Researcher: The starting design is an antibody Fv against a DUF3263 domain-containing protein from Gulosibacter.

Target: MSTQLDRRDPAPSHGLLGDEDARILEFEEENPRHTVHKEAKIRRQFGYSTARYYQILGTLVESPAALVAYPMLINRLRRIRDERRERRNRPTSDY

Starting design: VH: QVQLQESGPGLVKPSETLSLTCTVSGFSVSDNYWHWVRQAPGKGLEWLGVIQGDGVTNYNTPFTSRLTISVDTSKNQFSLKLSSVTAADTAVYYCARPYGRSLRHWGQGTLVTVSS VL: EIVLTQSPDFQSVTPKEKVTITCRASQSVGSSLHWYQQKPDQSPKLLIKHASTLHSGIPSRFSGSGSGTDFTLTINSLEAEDAATYYCQQGSGSILTFGQGTKLEIK

Here is the predicted structure of the unmutated complex.
């Protein structure tokens, strides 16, 4: 079974991402913590609501092209997502 | 104010390991990405690699077998080790803090000479 | 590896003149192209990020343009203090690379 880190011989990694998608990922690297300042920057730079921004980011987390270009960011975001899913799925019988 | 300061031996013998430390002030080393870049005398800039504050690394292809970047959160430092050095590794070494995919803050650089 | 080729390698310029430096990427980098100034015996200094965004504190005589593979750094009305070596750098993909540099000197 091949590893998830196999590089395929595709088009250039950034060339598979649209420029806006690459800008969103770089913005996430620049602004890792959610703050009211980040919300204002999102509206200014992309014209998106906060909810729309994170919807797009969630789609990018699953993108093979994003993983190739932004491996450290995407793997970190996947880890955070998986930890949050584990907490939400924890049985309430632990009372 | 963010400040980065490289330190380490200025002279290293061929085949030995070059070891440098970057001391960070103004930011926690655990909260950021940290880069190493070098510049051979009279030559251009060469990116070596990056470490995330949690210890995950990504190295430039020619260096994957010889380069180790690490963090020490207790001292707020990150470090570079380059094994099996030759004269071609003589360079000024810079540590840097990025803003996205650009390098916003740079240390002053330290010259390392590889010579017998 | 994405190779960045700058032109010219060297240019001798007169104060007040307009200077243009180009950077060509071997494959598209979108807008992930950044410019640095390095004076002798100093660390590089970020000038422009994302092809055209002037970094804080950088004089407005500096400007950048381009996307994809072809990029330009322009210095409108060169000053003596602008004598330095200039580098482009791409941040597309997992590996960062620099151009070979362009050295500007004052006539």

How does it sit?

Modeller: Every structure and binding outcome here is predicted, not measured. Numbering is sequential along each chain; antibody residues are marked heavy or light, and the rest are the target's.

Heavy Arg101, in CDR-H3, forms a salt bridge with Glu29 and also engages Glu26, Ala69 and Tyr70. Heavy Tyr33, Val50, Gln52 and Asn58 gather around the target's Met72, while heavy Asp54 pairs with Arg79. Light Ser31, His50 and Ser92 hydrogen-bond to the target's Asp19, Glu26 and His14, respectively.

Researcher: Does light Val29→Ile hurt binding?

Modeller: No, predicted binding is essentially unchanged. This CDR-L1 valine only grazes His14, and isoleucine makes no lasting contact, so little seems at stake. The start remains the incumbent, the best design so far.

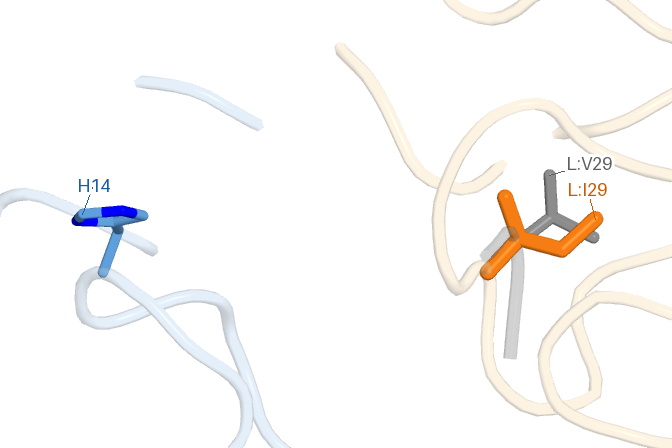
Light Val29→Ile near His14, with the old side chain gray, the new one orange and the target blue. Throughout, dashed lines are the polar contacts of just the one model drawn; some don't hold up in repeat predictions, and the text doesn't count them.

Researcher: Does light Gly93→Pro enhance binding?

Modeller: No, it sharply reduces predicted binding. The CDR-L3 glycine brushes Ser13 and Ala69, and the variant cannot be placed reliably. Proline may restrict the backbone in a way this loop cannot accommodate.

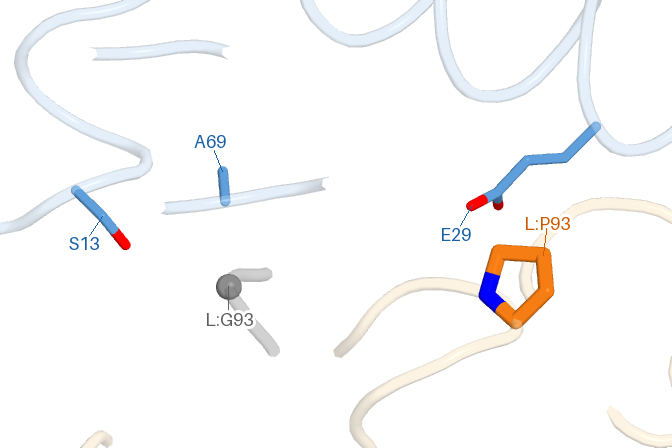
Light Gly93→Pro overlaid on the earlier pose, with Ser13, Glu29 and Ala69.

Researcher: What does heavy Arg101→Ser do to binding?

Modeller: Decline, predicted to be steep. Besides pairing with Glu29, arginine lies against Glu26 and Tyr70, hydrogen-bonds to the Ala69 backbone, and bonds through its own backbone to Glu26. Serine yields no dependable pose, probably because it lacks the charge and reach to join these patches.

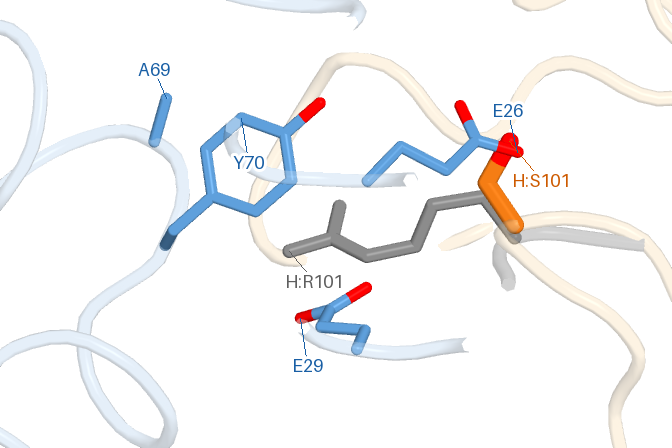
Heavy Arg101→Ser overlaid on the earlier pose, with Glu26, Glu29, Ala69 and Tyr70.

Researcher: With heavy Tyr33→Asp and light Ser94→Ile, is binding tightened or loosened?

Modeller: Loosened greatly, going by the prediction. The CDR-H1 tyrosine rests on Met72 and the CDR-L3 serine on Pro71; where their replacements sit is uncertain. Aspartate is a poor partner for a greasy methionine, but either mutation could be responsible.

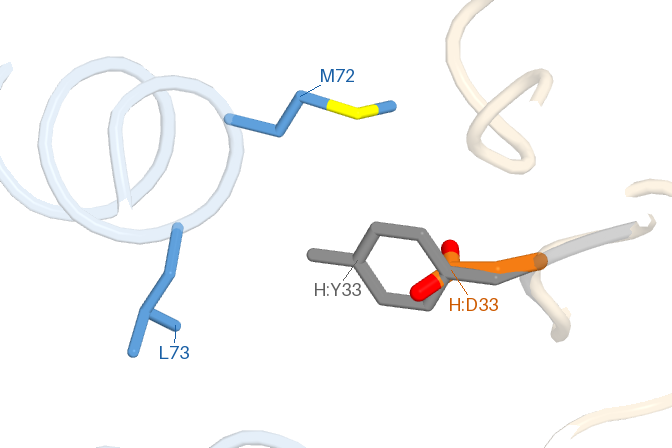
Heavy Tyr33→Asp overlaid on the earlier pose, with Met72 and Leu73.

Researcher: Could heavy Gly100→Lys weaken the interaction?

Modeller: Yes, it is expected to weaken it severely. This CDR-H3 glycine skims Glu26, Glu29 and Glu30, yet adding a positive charge leaves no trustworthy pose. Space or backbone freedom may matter more here than charge.

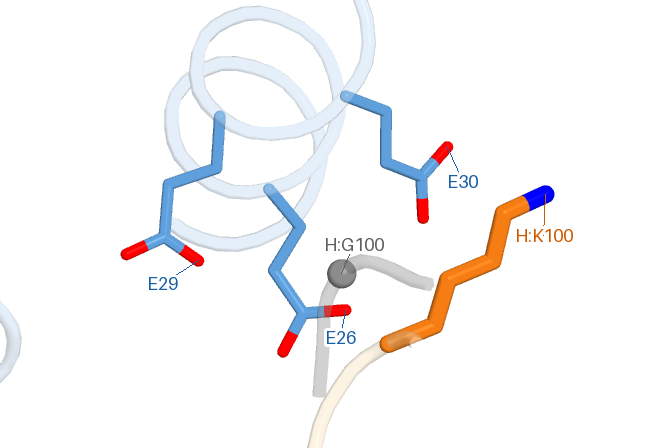
Heavy Gly100→Lys with Glu26, Glu29 and Glu30.

Researcher: Does heavy Gly100→Asn with light Ser28→Gln hurt binding?

Modeller: Yes, it hurts modelled binding badly. The CDR-L1 serine has only a glancing contact with His14, and the variant has no reliable placement. Losing the glycine beside the glutamates again is a plausible cause, though the pair does not isolate it.

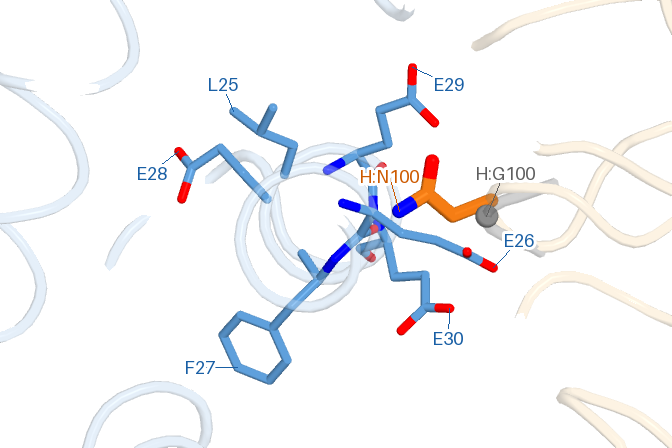
Heavy Gly100→Asn overlaid on the earlier pose, with Leu25 through Glu30.

Researcher: Does light Gly30→Gln enhance binding?

Modeller: No, computed binding falls a long way. This CDR-L1 glycine lightly touches His14 and Asp19, and glutamine gives no convincing pose. Such faint contacts don't explain the loss, though crowding or altered loop shape might.

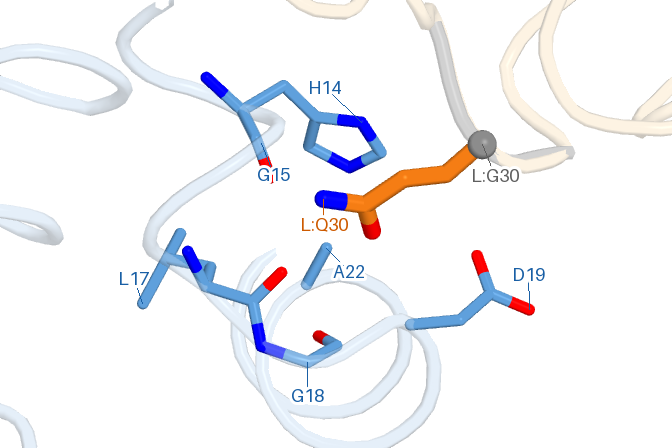
Light Gly30→Gln overlaid on the earlier pose, with His14, Gly18 and Asp19.

Researcher: Give me a verdict on the effect of heavy Tyr99→Leu.

Modeller: Decline, a clear one in the prediction. The CDR-H3 tyrosine leans on Glu30, while the leucine design's placement is uncertain. A purely nonpolar side chain may suit this acidic patch poorly. The start is still the incumbent.

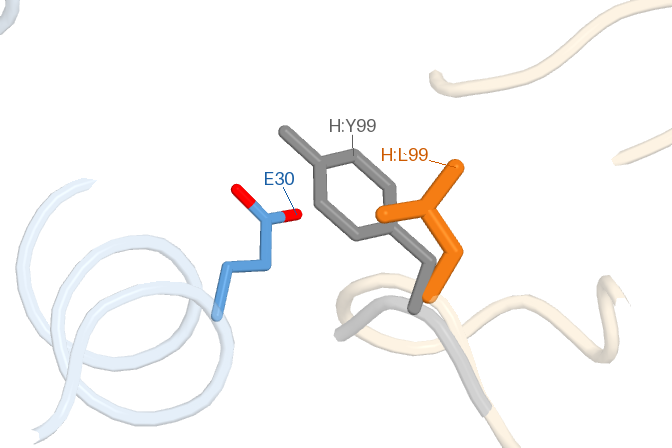
Heavy Tyr99→Leu overlaid on the earlier pose, with Glu30.

Researcher: With heavy Tyr99→Lys and light Gly93→Tyr, is binding tightened or loosened?

Modeller: Tightened greatly, by the look of the prediction. Lysine trades the packing against Glu30 for faint contact with Glu26 and Glu30, and the new light-chain tyrosine just grazes Ala69. Those contacts hardly explain the gain. Attraction between lysine and the glutamates may contribute, but neither mutation can take the credit alone. Both carry forward in the new incumbent.

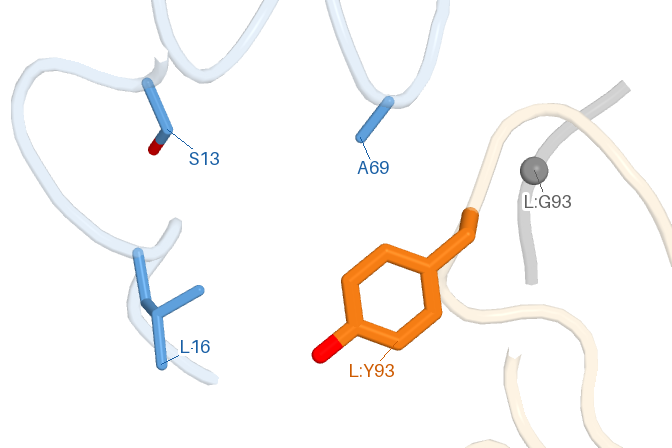
Light Gly93→Tyr with Ser13, Leu16 and Ala69.

Researcher: Could heavy Tyr33→Ala weaken the interaction?

Modeller: Yes, the predicted weakening is large, and no dependable pose emerges. Alanine removes the ring that lay against Met72. As a lone mutation, it suggests that this tyrosine matters in itself, probably by giving methionine a broad face to rest on.

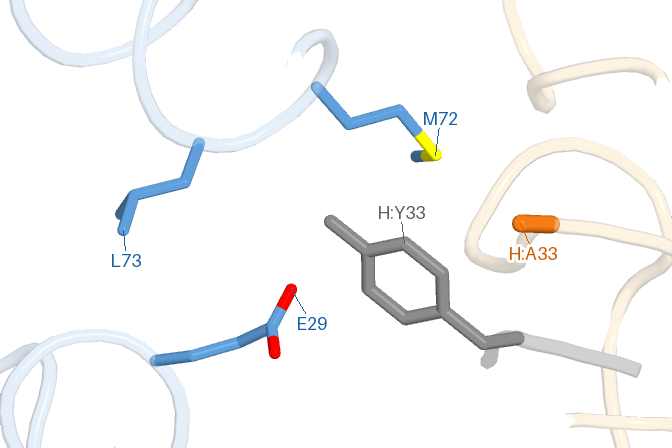
Heavy Tyr33→Ala with Glu29, Met72 and Leu73.

Researcher: Does heavy Arg101→Lys hurt binding?

Modeller: Yes, modelled binding suffers heavily. Lysine keeps the Ala69 hydrogen bond and Tyr70 packing, but loses the Glu29 salt bridge and both Glu26 contacts. The pose shifts, heavy Asn58 leaves Met72, and light His50 loses its packing against Arg23 and its bond to Glu26. Charge alone seems insufficient; arginine's flat guanidinium group can serve several partners at once.

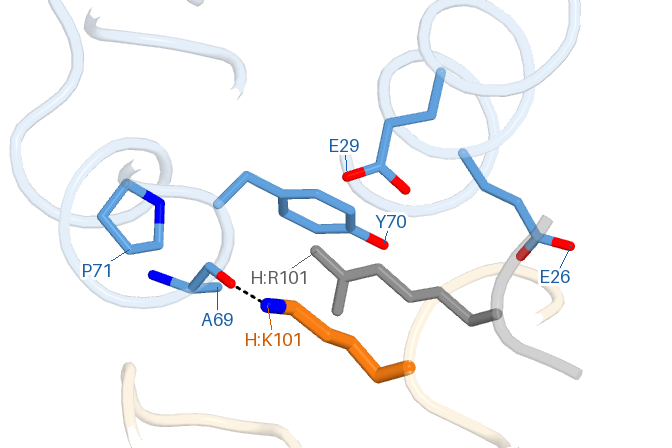
Heavy Arg101→Lys with Glu26, Glu29, Ala69 and Tyr70.

Researcher: Does heavy Thr57→Asn enhance binding?

Modeller: No, predicted binding is about the same, so the incumbent stays. This CDR-H2 threonine has no steady contact, and asparagine merely brushes Met72, apparently too little to matter.

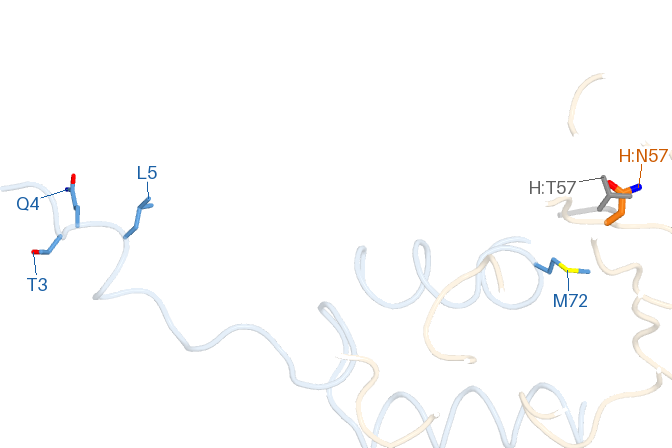
Heavy Thr57→Asn with Thr3, Gln4, Leu5 and Met72.

Researcher: What follows from heavy Thr57→Tyr with light Ser94→Gly?

Modeller: Decline, computed to be large. Unlike threonine, tyrosine lies against Ser2, Thr3 and Gln4 and forms backbone hydrogen bonds with Thr3 and Leu5. Heavy Gly55 and heavy Tyr59 also bond to this N-terminal stretch. However, light Ser94's packing on Pro71 and backbone bond with Ala69 dwindle to faint touches. Heavy Asn58 also loses its packing on Met72, heavy Arg101 its packing on Glu26, and light Ser31 its backbone bond to Asp19. Gripping a possibly flexible tail seems poor compensation, though the two mutations' effects cannot be separated.

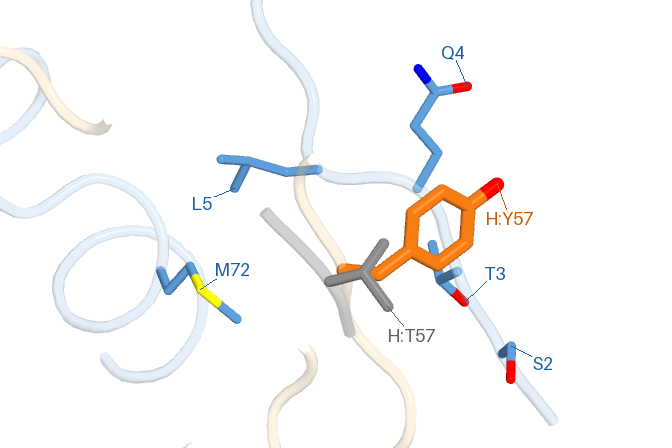
Heavy Thr57→Tyr with Ser2 through Leu5 and Met72.

Researcher: With light Tyr93→Ser, is binding tightened or loosened?

Modeller: Tightened, according to the prediction, and this design becomes the incumbent. Both residues only skim Ala69, so direct contact doesn't account for it. The pose shifts, and perhaps the smaller side chain lets the antibody settle more comfortably.

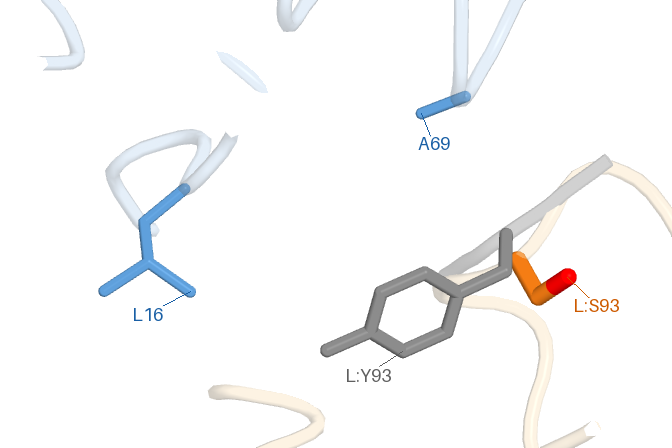
Light Tyr93→Ser with Leu16 and Ala69.

Researcher: Could heavy Arg101→Phe weaken the interaction?

Modeller: Yes, it is expected to weaken it drastically, and no reliable pose results. Phenylalanine offers bulk for packing, but its ring can supply neither the Glu29 salt bridge nor the hydrogen bond to Ala69.

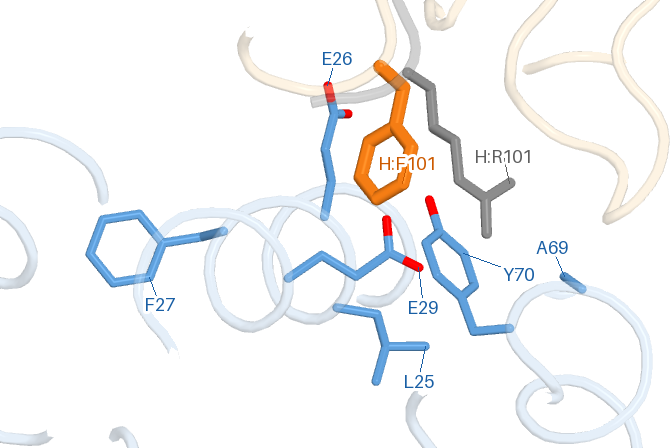
Heavy Arg101→Phe overlaid on the earlier pose, with Glu26, Glu29, Ala69 and Tyr70.

Researcher: Which design ranks best overall?

Modeller: The one carrying heavy Tyr99→Lys and light Gly93→Ser relative to the start. Its predicted binding is far better, and its interface is modelled with confidence.

Its sequence: VH: QVQLQESGPGLVKPSETLSLTCTVSGFSVSDNYWHWVRQAPGKGLEWLGVIQGDGVTNYNTPFTSRLTISVDTSKNQFSLKLSSVTAADTAVYYCARPKGRSLRHWGQGTLVTVSS VL: EIVLTQSPDFQSVTPKEKVTITCRASQSVGSSLHWYQQKPDQSPKLLIKHASTLHSGIPSRFSGSGSGTDFTLTINSLEAEDAATYYCQQGSSSILTFGQGTKLEIK

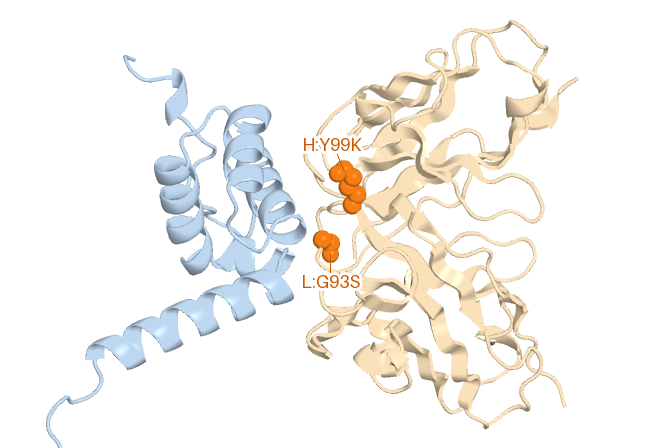
The final complex, target pale blue and binder pale orange, with heavy Lys99 and light Ser93 as orange spheres.

Researcher: What does this target want from a binder?

Modeller: The predictions favor a hold on both the acidic helix bearing Glu26, Glu29 and Glu30 and the stretch from Ala69 to Met72. Heavy Arg101 links the two, and serine, lysine and phenylalanine all fall far short there. Met72 suits an aromatic ring at heavy 33, accompanied in the best design by heavy Val50, Val56 and Asn58. Polar light-chain residues complete the site: light Ser31 bonds to Asp19, light His50 engages Arg23 and Glu26, and light Ser94 rests on Pro71.

They also favor serine over tyrosine at light 93, and lysine at heavy 99, although that mutation is never assessed alone. Glycine is preferred at light 30 and at heavy 100, whose backbone bonds to Glu30 in the best design. They disfavor long side chains at those glycines, proline at light 93, leucine at heavy 99 and, more tentatively, gaining contacts with the target's tail at the expense of the main site.